Editing a minibinder against an actinomycete NAD(P)-binding protein

The target was an NAD(P)-binding domain-containing protein from Actinomycetes, possibly a single domain of it.

Target sequence: MRVTLLGATGATGALVLPILERDHEVTVLARRPDRVTASSPGTRLHRGDATDPAAVRGAVSAAEAVITLVAAPRGDAPGTVRSQATGVLLSAAQEVAPGAHLVLVSALGGAASAGQLSRFGRMIYAAAVGRERLAEVDRQERLVTGTALSATLVRPPKLDDEPATGILEVTGRVKASQSLHRADLAKFLADVIHRRPPGPQAVTVVSR

Starting binder sequence: DDDEDDEEFDEFLEELKEMIKFPEENDDDDDDDDIFGGISAKDFLDRLLRLLKKEDPIGYEKLIRYLAKIQ

The two are predicted to dock like this:
């Protein structure tokens, strides 16, 4: 399958890229392609910013699936990078790849998933994550659910770098203390691209 | 009856204890997929107390009494 990966230079991107390269034709969009550790000579490295419409259109024009991991870097103010990159991707997909399955890493705790947390859990998230970051998650999700595209919003809780222990998809309550290992997330992302829902859906995932 | 409130507060305390156990994280990595951002336990607790005092004064009072007991 032809798969485009946005946000490949982060910790999850570094784990998911080699998994995708085993079975798929991968295109990576990166501002600094020299920072991407591709393990396959067939992997295409496209230079550009995920908030640049022309760069994103070029990167996704042949895609059958897109995985985006784009968010503000750790330590930076959240700004609007997540929602801008999402809006750019949605417009590009509608224009040049309307049949592609979009897999967008969101997060637990935006407006649509806050009900999975107890009232205290929501307070824990507000204190730990901050209202600005949660609002960006909510903006991303509202943009996606406002389309008719085939899209999966993947909602992890806190991420960590522990070894994989397995995925649990949770439709009910999630404890604020639960986490998802990036190794589990990477495996899940490589699997979920095959689902191709008829419209936007969301899944909350935690490690076992 | 307040059994549900007590149980909910006990769950909150258990979750809070688990959050504090996570090691402080810190660095300038290219980790752009984790919304938690590596907040310190002290900063997290300070923000939580301010938020509870404003938005759930009953929960704030319970947490303050709990913290006073474990000093």
């Amino acid at each position: 399958m032809r798969v485009t990966l946005l946000g490949a230079t982060g910790a999850t991107g570094a784990l998911v890229l080699p998994i995708l390269e085993r079975d798929h034709e991968v295109t990576v969009l990166a501002r600094r392609p020299d920072r991407v550790t591709a393990s396959s000579p067939g992997t295409r490295l496209h230079r550009g910013d995920a908030t640049d419409p022309a760069a994103v259109r070029g990167a996704v024009s042949a895609a059958e699936a897109v995985i985006t991991l784009v968010a503000a870097p750790r330590g930076d103010a959240p700004g609007t990078v997540r929602s801008q990159a999402t809006g750019v991707l949605l417009s590009a997909a509608q224009e040049v790849a309307p049949g592609a399955h979009l897999v967008l890493v969101s997060a637990l705790g935006g407006a649509a998933s806050a009900g999975q947390l107890s009232r205290f859990g929501r307070m824990i998230y507000a204190a730990a994550v901050g209202r600005e970051r949660l609002a960006e998650v909510d903006r991303q999700e509202r943009l996606v659910t406002g389309t008719a595209l085939s899209a999966t919003l993947v909602r992890p809780p806190k991420l960590d770098d522990e070894p994989a222990t397995g995925i649990l998809e949770v439709t009910g309550r999630v404890k604020a203390s639960q986490s998802l290992h990036r190794a589990d997330l990477a495996k899940f992302l490589a699997d979920v691209i095959h689902r191709r829902p008829p419209g936007p859906q969301a899944v909350t995932v935690v490690s076992r | 009856d307040d059994d549900e409130d007590d149980e909910e507060f006990d769950e909150f305390l258990e979750e809070l204890k688990e959050m504090i156990k996570f090691p402080e994280e810190n660095d300038d990595d290219d980790d752009d997929d984790d919304i938690f951002g590596g907040i310190s336990a002290k900063d997290f607790l300070d923000r939580l107390l301010r938020l509870l005092k404003k938005e759930d004064p009953i929960g704030y009072e319970k947490l303050i009494r709990y913290l006073a007991k474990i000093q």

All structures and outcomes described here were predicted by computation, and none was measured experimentally.

Round 1 made I35P and F36H in the binder's central loop, and the variant came out behind the starting design in the prediction. I35 had rested against target A107 and V129, and proline traded V129 for P156 and L159. Histidine at 36 added a hydrogen bond to the target's L108 backbone but left A128 and K158. The new bond may not have repaid the lost hydrophobic contact. The starting design remained the parent, the one on which further edits were made.

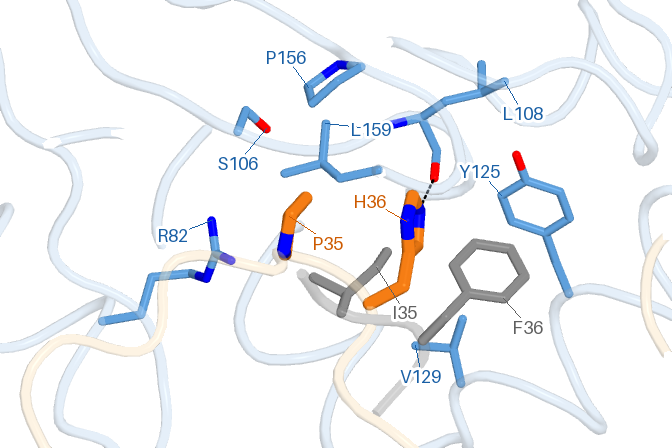
I35P and F36H, with old side chains in gray, new ones in orange, and target residues including L108, Y125 and V129 in blue. Each close-up shows one of several predicted models, with close polar atoms joined by dashes; the text goes by what most predictions agree on, which may be fewer bonds.

Round 2 combined E15D, F36Y and E55I, and predicted binding was reduced. In the binder's first helix, the shorter D15 hydrogen-bonded to target A176 and S177 but no longer reached K175. Y36 lost target V129, and I55, in the second helix, only grazed target M123, which glutamate had leaned on. Any of these losses could have mattered.

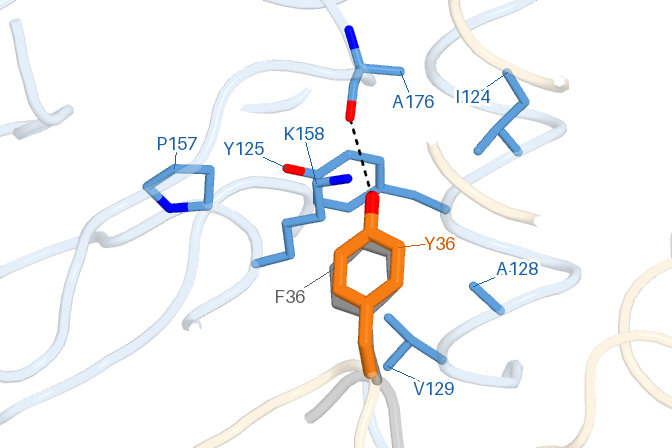
F36Y beside target Y125, A128, V129 and K158.

Round 3 introduced D30V, F44L and R47N, which together were predicted to be advantageous. In the second helix, N47 kept arginine's contact with target A127 and added a hydrogen bond to its backbone, a plausible benefit of a short amide. L44 held target A127 and A128 but gave up I124, while loop position 30 stayed peripheral. All three edits entered the parent, though none could be credited alone.

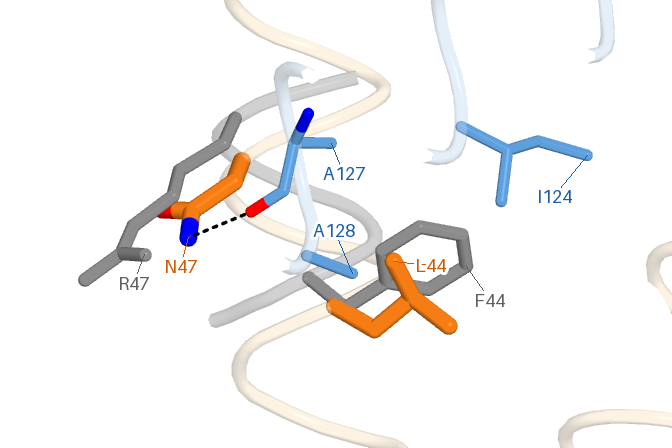
F44L and R47N next to target I124, A127 and A128.

Round 4 tried L44K and L48E, and the modelled interaction got much weaker. The two leucines had covered target M123, A127 and A128. The variant could not be placed reliably on the target, so its contacts were unknown, but burying charges against such a nonpolar patch would probably be costly.

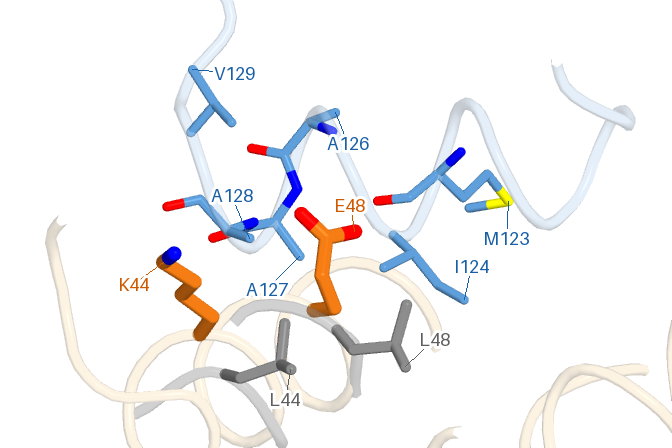
L44K and L48E, with the variant laid onto the parent's pose near target M123, A127 and A128.

Round 5 paired D33W with L51Y and came out far behind in the prediction. Loop residue D33 had formed a salt bridge with target R182 and hydrogen bonds to the side chain and backbone of T12. Tryptophan reached nonpolar target residues including L69, V105 and L185, but gave up those polar links, a likely cause of the decline. Y51 may also have contributed, since it left target A127 while gaining M123 and a hydrogen bond to R131.

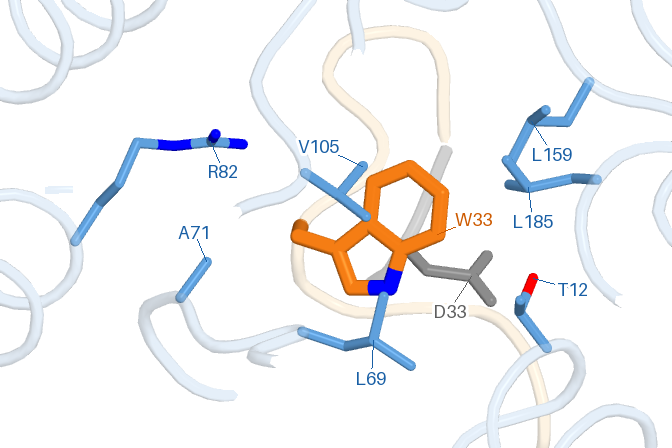
D33W among target T12, L69, V105, L159 and L185.

With V30E and D33E in round 6, predicted binding was reduced. The longer E33 kept the salt bridge to target R182 and the hydrogen bond to the T12 side chain, but lost the one to its backbone. E30, unlike valine, engaged target T9 and formed a salt bridge with target R35. Extra polar contacts evidently did not guarantee a gain.

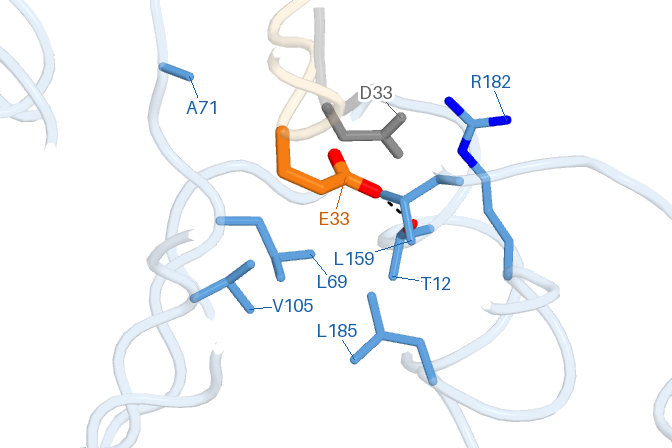
D33E near target T12, V105, L159 and R182.

Round 7 made F22Y and P23S in the first helix, and predicted binding improved. F22 had lacked a consistent partner in the parent, whereas tyrosine lay against target K158 and hydrogen-bonded to the L159 backbone, presumably through its added hydroxyl. Position 23 made no lasting contact as either residue. Elsewhere, binder D31 gained a hydrogen bond to the target's A11 backbone, while binder E18 lost one to target S177. Both edits were carried forward.

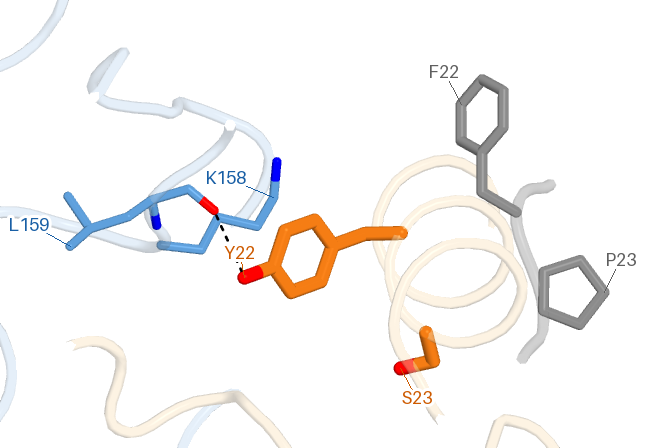
F22Y and P23S, with the old binder laid onto the new pose beside target K158 and L159.

Round 8 applied I35P and F36H to the updated parent, and the pair was predicted to be damaging. H36 hydrogen-bonded to the target backbone at L108, P157 and K158 but lost A128. P35 lost target V129 and the bond from its own backbone to target R133. Proline restricts backbone shape, which may have suited this loop poorly, although the two edits were never separated.

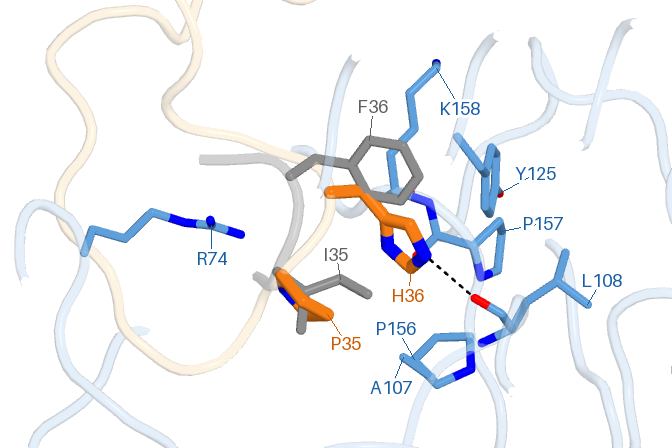
I35P and F36H amid target A107, L108, Y125, P157 and K158.

Round 9 brought M19K, V30E and I35E, and predicted binding was sharply reduced. M19 had touched target I124 and K158, whereas lysine put a positive charge close to that of K158. E35 formed salt bridges with target R82 and R133 but left A107 and V129, and E30 remained marginal. Charge repulsion and lost hydrophobic contact were both plausible causes, and contacts also shifted along the binder's first helix.

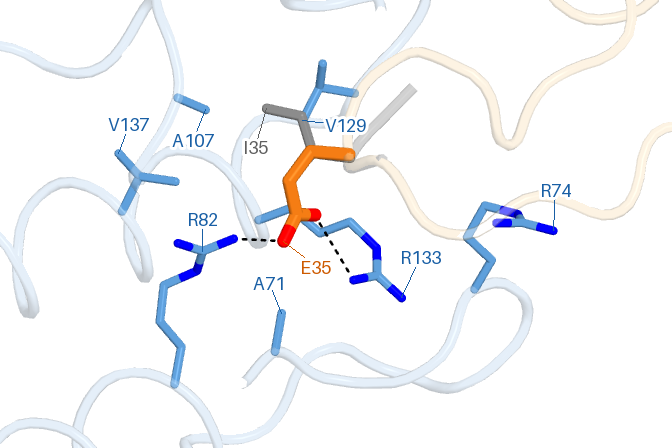
I35E with target R82, A107, V129 and R133.

Round 10 shortened two first-helix side chains with E8D and F12L, and the modelled interaction got weaker. D8 stayed against target F120 but lost glutamate's salt bridge to R119. L12 met target F120 and I124 just as phenylalanine had, though perhaps covering them less fully.

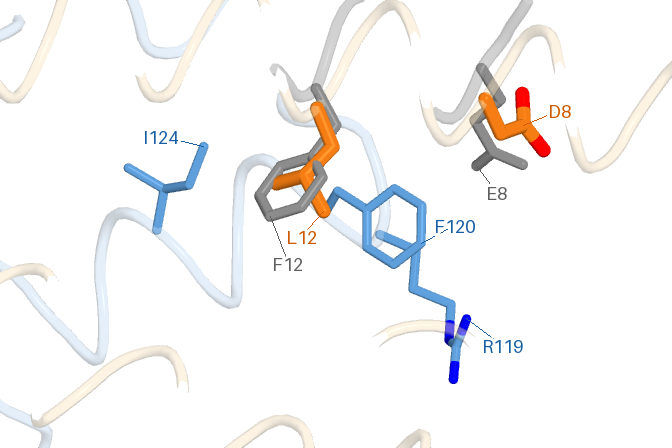
E8D and F12L facing target R119, F120 and I124.

Round 11 made I35L and L52M, which came out ahead in the prediction. L35 let go of target A107 but kept V129, and its backbone now hydrogen-bonded to target R74 as well as R133. M52 only brushed target F120 and M123, where leucine had sat more closely. The contacts therefore hinted at a better loop fit, without isolating it. Both edits joined the parent.

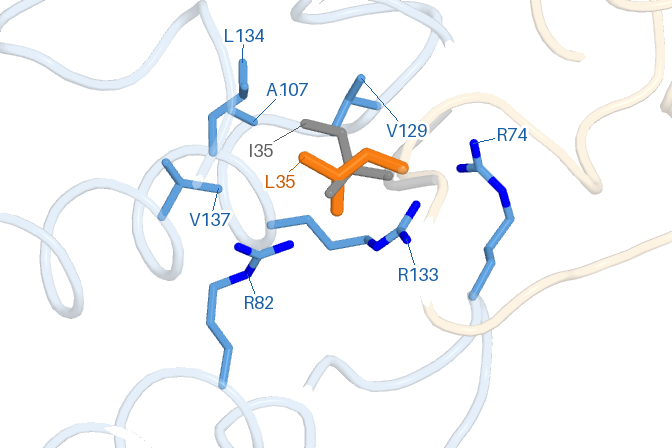
I35L among target R74, A107, V129 and R133.

Round 12 combined Y22L, D32N and L35E and was predicted to be severely damaging. L22 lost tyrosine's contact and hydrogen bond with target L159, and position 32 moved from target P73 to R74. E35 retained target V129 and formed salt bridges with R82 and R133, but its backbone hydrogen bonds disappeared. As in round 9, the bridges may not have repaid the cost of removing water from a carboxylate, though other edits accompanied glutamate both times.

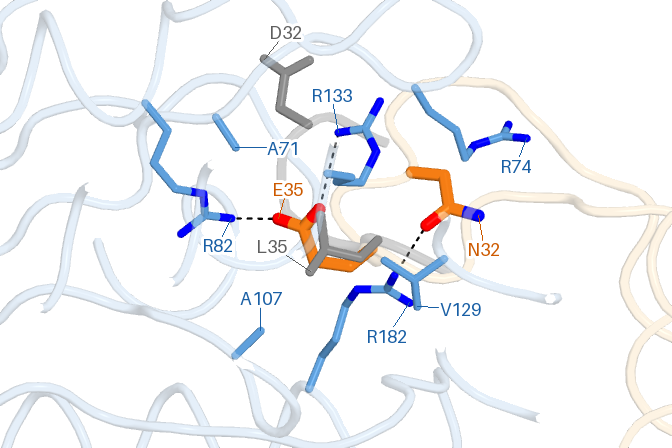
D32N and L35E near target R74, R82, V129 and R133.

After E15Q, V30K and G37A in round 13, predicted binding was essentially unchanged. Q15 preserved contact with target K175 and S177 and the hydrogen bond to the A176 backbone, suggesting that the charge was dispensable. A37 kept glycine's backbone bond to target R74, and K30 stayed at the fringe. The parent was retained.

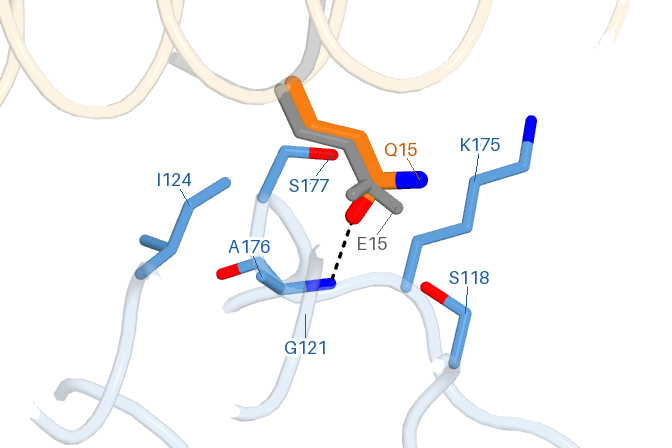
E15Q alongside target K175, A176 and S177.

Round 14 introduced M19V, D32P and D34N, and the modelled interaction got stronger. D32 had touched only target P73, while proline spread over A71, A72 and P73, a nonpolar stretch that probably suited its ring. N34 exchanged a salt bridge with target R182 for a hydrogen bond to the L159 backbone, and binder D29 took up a bridge to R182. V19 kept target I124 and swapped K158 for A176. All three edits were carried forward.

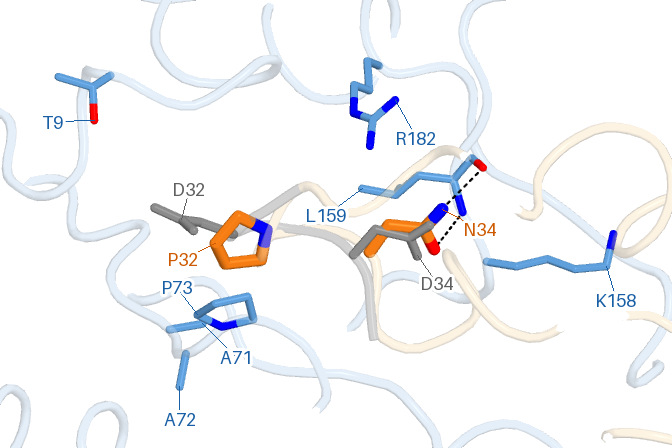
D32P and D34N with target A71, A72, P73, L159 and R182.

Round 15 tried D33E, G37A and L48Q, which were predicted to be tolerated, finishing about level with the parent. This time E33 kept all of aspartate's links to target T12 and R182, including the bond to the T12 backbone missing in round 6. A37 again held target R74, and Q48 stayed on target A127 while moving from M123 to I124. These edits were not adopted.

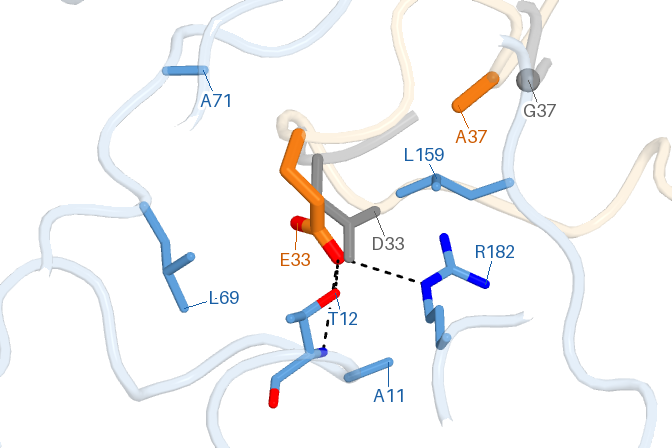
D33E and G37A, shown with target A11, T12, L159 and R182.

Round 16 made E15Y, V30H and D56N, and the variant scored below the parent. Y15 leaned on target G121, I124 and A176, giving up K175, S177 and the hydrogen bond to the A176 backbone. N56, just past the second helix, lost aspartate's salt bridge to target R119, while H30 hardly reached the target. Either lost polar link could have explained the decline.

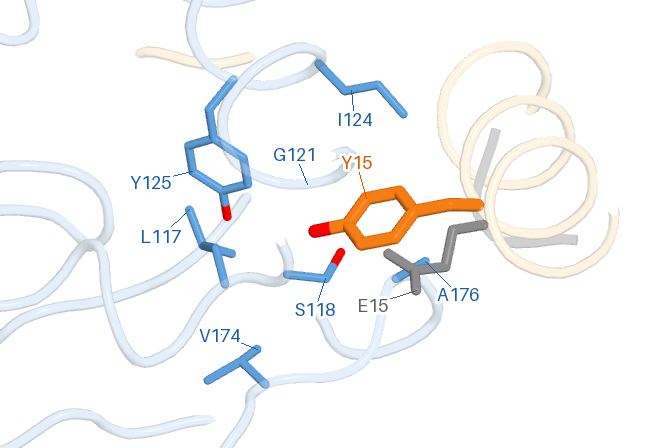
E15Y beside target G121, I124 and A176.

The best design overall came from round 14 and finished far ahead of the start in the prediction. It carried M19V, F22Y, P23S, D30V, D32P, D34N, I35L, F44L, R47N and L52M, and its interface was modelled with confidence.

Final binder sequence: DDDEDDEEFDEFLEELKEVIKYSEENDDDVDPDNLFGGISAKDLLDNLLRLMKKEDPIGYEKLIRYLAKIQ

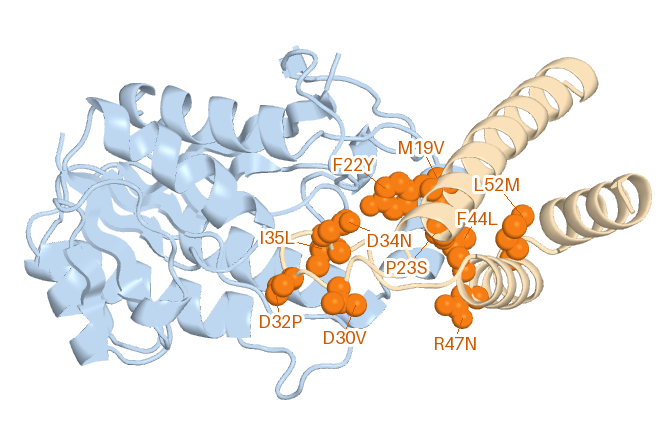
The whole final complex, with the target in pale blue, the binder in pale orange, and side chains that differ from the start as orange spheres.

The predictions favored a binder whose central loop combined specific polar bonds with hydrophobic contact, though grouped edits make each positional preference an inference. Position 33 suited a carboxylate that reached target R182 and both the side chain and backbone of T12. Around it, the favored residues were proline at 32 against target A71 to P73, asparagine at 34 bonded to target L159, and leucine at 35 and phenylalanine at 36 over target V129 and its neighbors.

On the first helix, the predictions favored glutamate at 8 and phenylalanine at 12 near target F120, glutamate or glutamine at 15, a nonpolar residue at 19, and tyrosine at 22 reaching the target's L159 backbone. On the second, they favored uncharged residues at 44, 47 and 48 around target A127, followed by an acid at 56 for target R119. The choices to avoid were those found in the variants with the largest predicted losses: charges at 44 and 48, bulky aromatics at 33 and 51, and glutamate at 35 alongside lysine at 19 or leucine at 22. Proline at 35 with histidine at 36 was also disfavored, less severely, on two different parents.